# Designing against the helical face of a sigma-70 subunit

The binder covers a mostly helical surface of the target, where greasy side chains line a groove and acidic ones stand around it, with two loops at the edges. The target is the RNA polymerase subunit sigma-70 from Paenibacillus, possibly a single domain of it; sigma factors guide the polymerase to promoters. Every structure and every outcome here is computed by a structure prediction model, and none has been measured in an assay.

Target sequence: MTPAQLTIAAQKGDAEAFAALMEMHQSRLYRIAYAYLHNEGDALEAIQETTFRAYRKLQKLKEPSYFATWVIRILLNYCADERKRKSRFSHVTEIHEPSGWDRPEDPDLAAAVTGLDRNCKQIIILSYFEGFSLTEVADILEIPTGTVKSRLHRALGQLRDQLETKGDASS

Starting binder, a 68-residue minibinder: QKFDFEKILEGAESEEDLRKYSRKLFKELRRAARKSGSDPDERSILLRDFYRELIIIFAKTLQKLQKQ

The target's greasy contacts include Phe18, Ala19, Met22, Leu44, Ile47, Phe52 and Tyr55. Its acidic ones include Glu23, Glu40, Glu45 and Glu49, while Arg56 is a rare positive charge. The binder meets this face with its second and third helices. On helix 2, binder Arg19, Arg23 and Arg34 pair with target Glu49, Glu45 and Glu40, and binder Glu15 pairs with target Arg56. On helix 3, binder Ile55 and Phe58 fill the greasy centre, and binder Gln63 reaches the loop at target Gly13.

## 1. Arg19 to Ser, Ser44 to Gly, Ile56 to Leu

Relative to the working design, Arg19 to Ser with Ser44 to Gly and Ile56 to Leu is predicted to bind worse, so the starting binder remains the working design. Binder Arg19 forms a salt bridge with target Glu49 and lies against target Phe52. Ile56 touches target Ala19, and Ser44 has no lasting contact. The model gives no reliable placement for this mutant, so new contacts cannot be compared. Serine is short and uncharged, which may cost the pairing with Glu49, but the three edits are not separated.

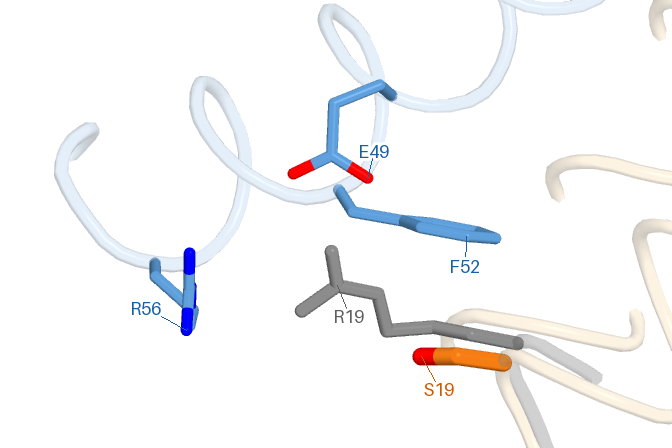
Close-up of binder Arg19 to Ser near target Glu49, Phe52 and Arg56, with the old side chain gray, the new one orange, the target's residues blue, and the variant laid onto the earlier design's pose. These views use one predicted model apiece and draw its polar contacts as dashes; the text goes by what most predictions agree on, which may be fewer bonds.

## 2. Leu47 to Met, Arg48 to Glu, Gln63 to Glu

Introduced into the binder, Leu47 to Met, Arg48 to Glu and Gln63 to Glu together give a predicted affinity that is compromised, and the working design is unchanged. Binder Arg48 pairs with target Glu23 and rests on Gln26. Gln63 hydrogen-bonds to target Tyr55 and to the backbone of Gly13, while Leu47 only grazes Gln26 and Leu44. Again the mutant has no dependable pose. A likely factor is charge: glutamate at position 48 would face target Glu23 with the same sign.

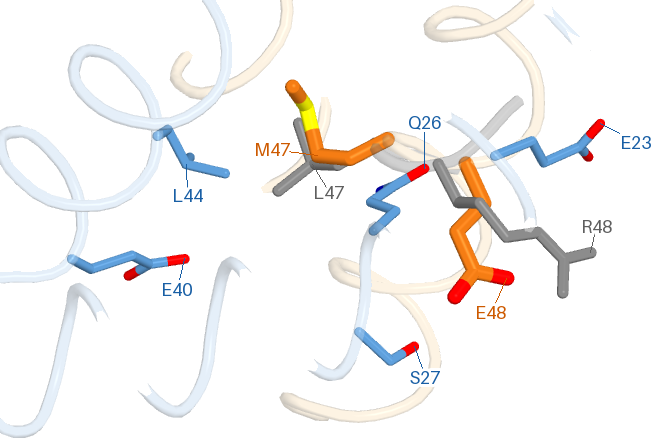
Close-up of binder Arg48 to Glu and Leu47 to Met near target Glu23, Gln26 and Leu44.

## 3. Arg52 to Tyr, Ile55 to Val, Leu62 to Tyr

Against the target, the variant with Arg52 to Tyr, Ile55 to Val and Leu62 to Tyr is predicted to perform better than the working design, and it becomes the new one. Binder Arg52 had a salt bridge with target Glu23; Tyr52 gives that up but lies across Ala19, Ala20 and Glu23. Val55 keeps Phe18, Ala19 and Thr51 while letting go of Met22. Tyr62 holds Tyr55, as Leu62 did, and adds Arg56. The gain may come from the broader aromatic contact of the two tyrosines, though no edit is tested alone.

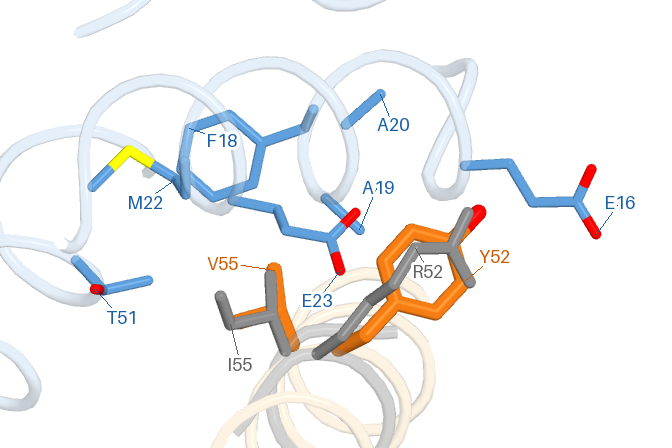
Close-up of binder Arg52 to Tyr and Ile55 to Val near target Phe18, Ala19, Ala20 and Glu23.

## 4. Arg30 to Lys, Val55 to Leu, Tyr62 to Phe

Relative to the working design, Arg30 to Lys with Val55 to Leu and Tyr62 to Phe is predicted to bind much worse, and none of the three is kept. In the working design, binder Arg30 pairs with target Glu40 and covers Gly41, Val55 sits against Phe18, Ala19 and Thr51, and Tyr62 touches Tyr55 and Arg56. The mutant's pose is too uncertain to show what replaces these. Leucine is bulkier than valine and may crowd position 55, but the size of the loss cannot be assigned to one edit.

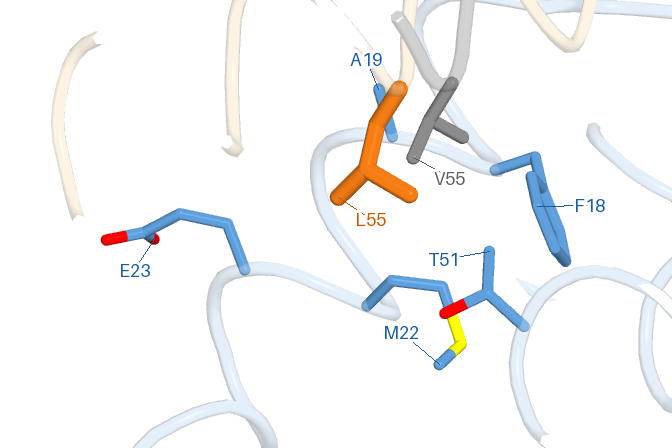
Close-up of binder Val55 to Leu near target Phe18, Ala19, Met22 and Thr51.

## 5. Tyr51 to Phe, Gln63 to Asn

Introduced into the binder, Tyr51 to Phe with Gln63 to Asn gives a predicted affinity that is improved, and both edits enter the working design. Binder Tyr51 had a hydrogen bond to target Thr51 and touched Met22, Gln26 and Ile47. Phe51 drops the hydrogen bond and lies on Ile47, Gln48 and Thr51. Asn63 keeps both hydrogen bonds, to Tyr55 and to the backbone of Gly13, and also rests against Tyr55. Losing a polar hydroxyl may suit this partly greasy pocket, but the two edits share the credit.

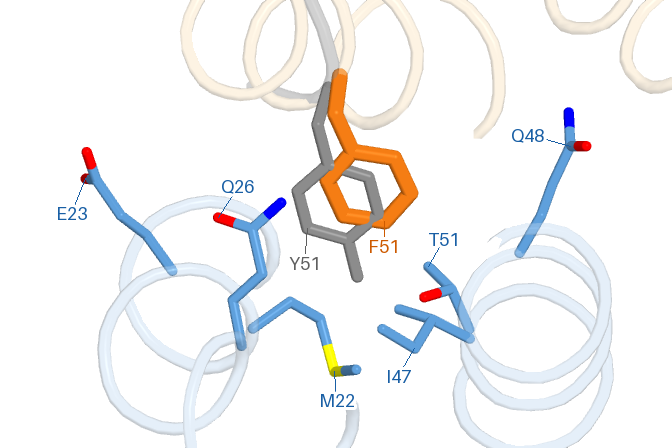
Close-up of binder Tyr51 to Phe near target Ile47, Gln48 and Thr51.

## 6. Arg19 to Tyr, Phe26 to Leu

Against the target, the variant with Arg19 to Tyr and Phe26 to Leu is predicted to perform on par with the working design, which stays as it was. Binder Tyr19 loses the salt bridge with target Glu49 but still covers Phe52. Leu26 keeps Leu44 and Gln48 and adds Glu45. Elsewhere, binder Arg43 gains a salt bridge with Glu40 while Glu15 loses the one with Arg56. These exchanges may roughly cancel out.

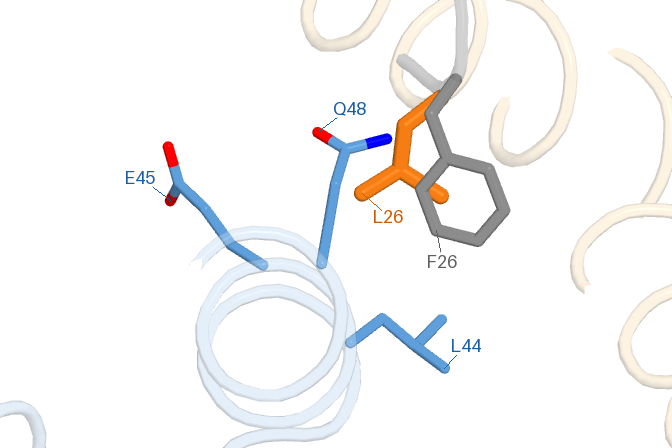
Close-up of binder Phe26 to Leu near target Leu44, Glu45 and Gln48.

## 7. Arg19 to Lys, Arg48 to Glu

Relative to the working design, Arg19 to Lys with Arg48 to Glu is predicted to bind worse, and neither is carried forward. Binder Lys19 retains both the salt bridge with target Glu49 and the contact with Phe52. Glu48 moves from the edge of Gln26 to the edge of Glu23, where two negative charges now sit near each other, a plausible source of the loss. The mutant also loses a hydrogen bond from the backbone of binder Ser22 to target Gln48, despite a few new contacts elsewhere.

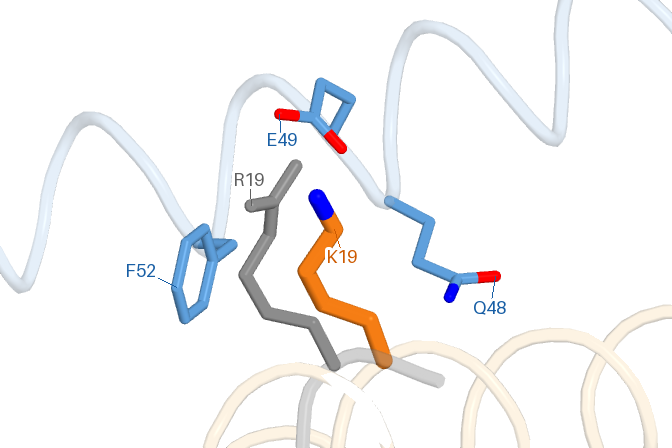
Close-up of binder Arg19 to Lys near target Gln48, Glu49 and Phe52.

## 8. Glu15 to Lys, Arg19 to Lys

Introduced into the binder, Glu15 to Lys with Arg19 to Lys gives a predicted affinity that is compromised, so the working design stands. Binder Glu15 has a salt bridge with target Arg56; Lys15 holds no stable contact at all, as might be expected when two positive charges meet. Lys19 again keeps Glu49 and Phe52. The visible damage is therefore at position 15, though the lysine at 19 could still contribute.

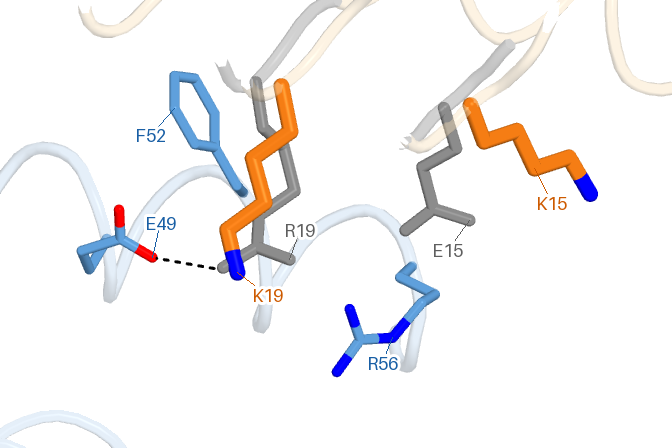
Close-up of binder Arg19 to Lys and Glu15 to Lys near target Glu49, Phe52 and Arg56.

## 9. Arg19 to Tyr, Leu54 to Ile

Against the target, the variant with Arg19 to Tyr and Leu54 to Ile is predicted to perform on par with the working design, and the edits are set aside. Binder Tyr19 trades the salt bridge with target Glu49 for contact with both Phe52 and Arg56. Leu54 only grazed Gln48, and Ile54 loses even that. Binder Arg23 also loses its salt bridge with Glu45. An aromatic ring at position 19 may partly make up for the missing charge.

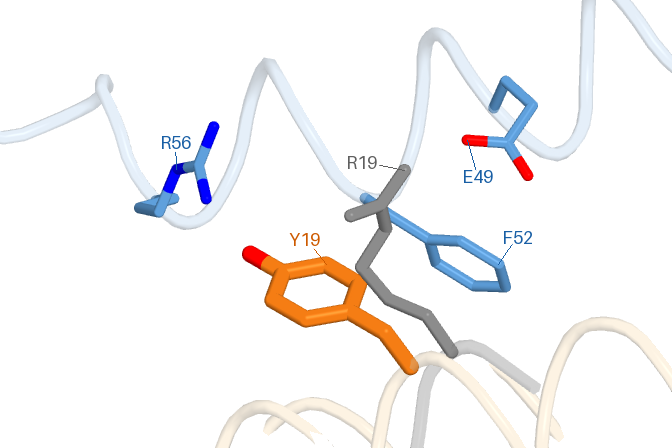
Close-up of binder Arg19 to Tyr near target Glu49, Phe52 and Arg56.

## 10. Phe26 to Asp, Tyr62 to Trp

Relative to the working design, Phe26 to Asp with Tyr62 to Trp is predicted to bind worse, and the working design is retained. Binder Phe26 covers target Leu44 and Gln48; Asp26 keeps only Gln48. Trp62 touches the same Tyr55 and Arg56 as Tyr62 did. A charged side chain is a poor partner for greasy Leu44, which may explain the result, but the tryptophan is not cleared of blame.

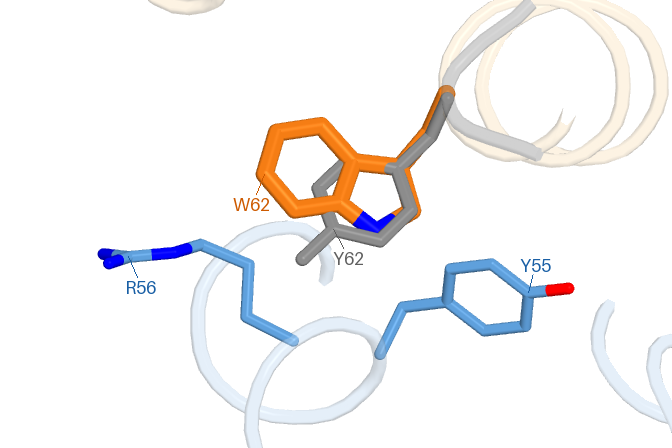
Close-up of binder Tyr62 to Trp near target Tyr55 and Arg56.

## 11. Ser22 to Gln, Tyr52 to Phe

Introduced into the binder, Ser22 to Gln with Tyr52 to Phe gives a predicted affinity that is compromised, and both are dropped. Binder Ser22 touches target Phe52, and its backbone hydrogen-bonds to Gln48. Gln22 rests on Gln48 but loses that hydrogen bond and the contact with Phe52. On helix 3, binder Phe52 keeps Ala19 and Glu23, just as Tyr52 did. The larger side chain at 22 may disturb a close fit, though the pair is not separated.

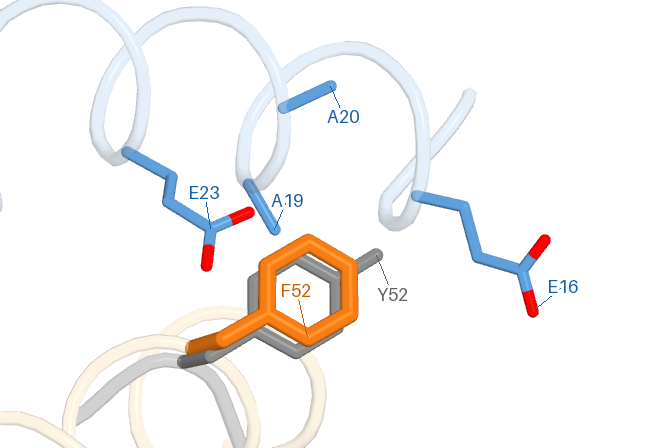
Close-up of binder Tyr52 to Phe near target Ala19 and Glu23.

## 12. Phe58 to Tyr, Asn63 to Arg

Against the target, the variant with Phe58 to Tyr and Asn63 to Arg is predicted to perform worse than the working design, which carries on unchanged. Binder Tyr58 keeps target Phe52 and Tyr55. Arg63 still hydrogen-bonds to the backbone of Gly13, but loses both its hydrogen bond to Tyr55 and its packing there. That lost polar partnership may matter, while any cost of the added hydroxyl at 58 does not show in the contacts.

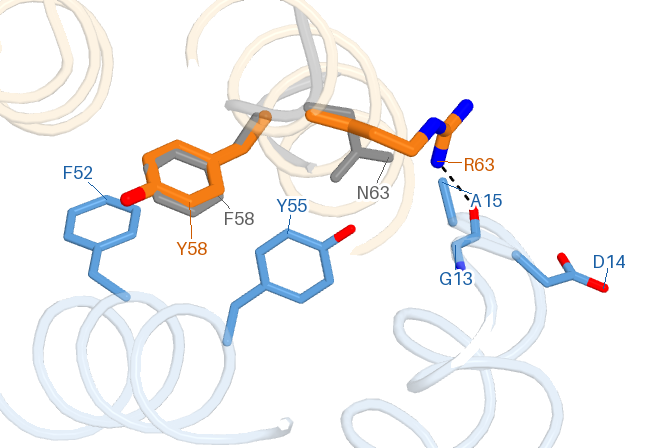
Close-up of binder Asn63 to Arg and Phe58 to Tyr near target Gly13, Phe52 and Tyr55.

## 13. Phe51 to Thr, Tyr62 to Trp

Relative to the working design, Phe51 to Thr with Tyr62 to Trp is predicted to bind much worse, and neither edit is adopted. Binder Phe51 covers target Ile47, Gln48 and Thr51; Thr51 on the binder merely brushes Gln26. Trp62 again keeps Tyr55 and Arg56. Threonine is small and lacks an aromatic ring, so an emptied pocket is a reasonable explanation, with the tryptophan's share unknown.

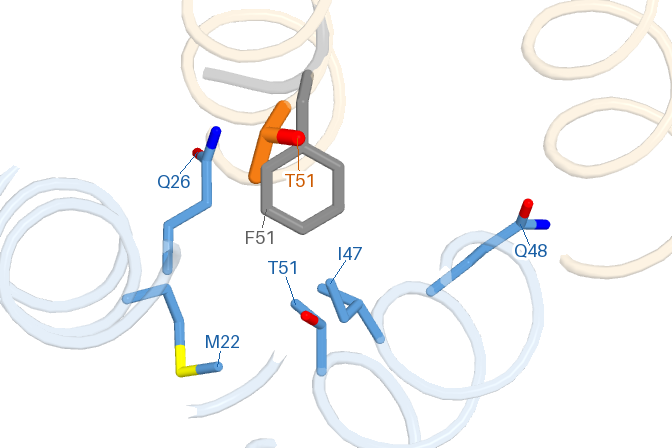
Close-up of binder Phe51 to Thr near target Gln26, Ile47, Gln48 and Thr51.

## 14. Arg23 to Tyr, Leu54 to Asp

Introduced into the binder, Arg23 to Tyr with Leu54 to Asp gives a predicted affinity that is badly compromised, and the working design remains in place. Binder Tyr23 touches target Glu45 and Gln48 but cannot form the salt bridge that Arg23 makes with Glu45. Asp54 grazes Gln48, as Leu54 did. Both edits make the binder's charge more negative, which probably suits an acidic surface poorly; the contacts alone do not account for so large a drop.

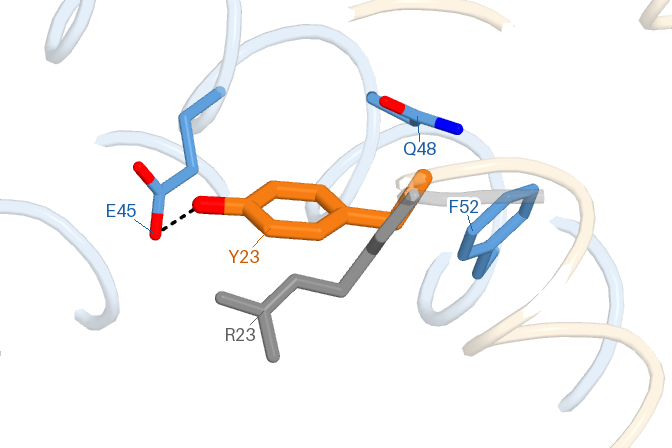
Close-up of binder Arg23 to Tyr near target Glu45, Gln48 and Phe52.

## 15. Phe26 to Leu, Ala33 to Val

Against the target, the variant with Phe26 to Leu and Ala33 to Val is predicted to perform better than the working design, and it takes over that role. Binder Leu26 holds target Leu44, Glu45 and Gln48, and Val33 just reaches Glu40. Further along, Arg30 gains a salt bridge with Glu94, and Pro40 meets the loop at Ser99 and Gly100, there through a backbone hydrogen bond. Arg23 loses its salt bridge with Glu45. The new loop contacts may be what helps, but how the edits bring them about is unclear.

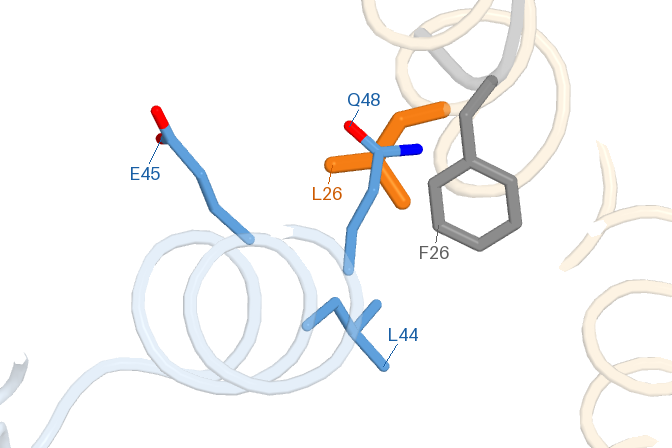
Close-up of binder Phe26 to Leu near target Leu44, Glu45 and Gln48.

## 16. Ser22 to Tyr, Lys60 to Gln

Relative to the working design, Ser22 to Tyr with Lys60 to Gln is predicted to bind much worse, and the working design is left as it was. Binder Tyr22 lies on target Gln48 and Thr51 but loses Phe52 and the backbone hydrogen bond to Gln48. Gln60 only skims Ala15, which Lys60 covered. Contacts from binder Pro40 and Arg43 to the loop at Pro98, Ser99 and Gly100 also vanish. Tyrosine's bulk may shift the binder here, but Lys60 to Gln may add to the loss.

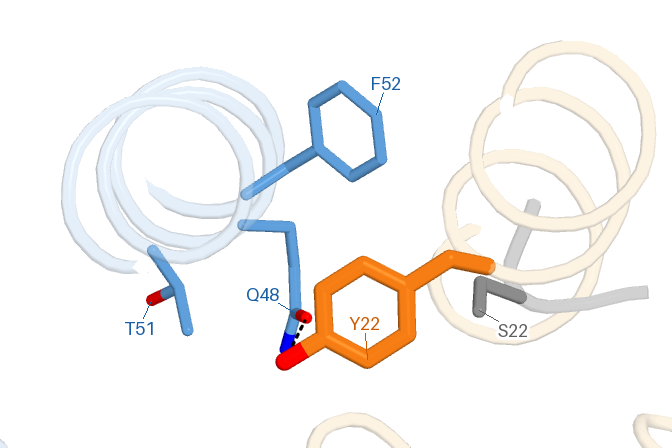
Close-up of binder Ser22 to Tyr near target Gln48, Thr51 and Phe52.

## The best design and what this target wants

The best design is the one reached with Phe26 to Leu and Ala33 to Val, on top of the edits at 51, 52, 55, 62 and 63. It is predicted to bind far better than the starting binder.

Final binder: QKFDFEKILEGAESEEDLRKYSRKLLKELRRAVRKSGSDPDERSILLRDFFYELVIIFAKTYNKLQKQ

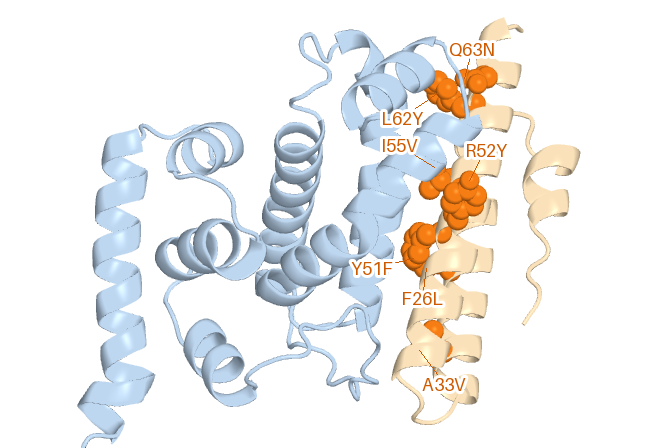
The whole final complex, with the target pale blue, the binder pale orange, and the side chains that differ from the start shown as orange spheres.

The predictions favor a greasy, well-shaped core on helix 3. Position 51 wants an aromatic side chain, preferably phenylalanine, against target Ile47 and Gln48. Position 55 does best with valine beside Phe18 and Ala19; leucine appears only in a mutant predicted to be much weaker. Tyrosine is the best choice seen at 52 and 62, although phenylalanine and tryptophan were tried there only alongside other edits. Asparagine at 63 serves both Gly13 and Tyr55.

On helix 2, position 26 wants a greasy side chain for target Leu44, and leucine serves well. Position 22 favors small serine. Position 19 accepts arginine or tyrosine about equally, while lysine and serine occur only in combinations predicted to be weaker. Glutamate at 15 suits target Arg56.

Around the core, positive charge fits the acidic rim. Arginine at 48 is the safer choice, since glutamate there appears twice, both times in mutants predicted to be weaker. Contacts from Arg30, Pro40, Arg43 and Ser44 to the loop from Glu94 to Gly100 look worth preserving. The main things to avoid are added negative charge near the target's glutamates, bulk at 22, and small or charged side chains where the greasy pockets need filling. Most edits were tested in company, so these preferences are best checked one change at a time.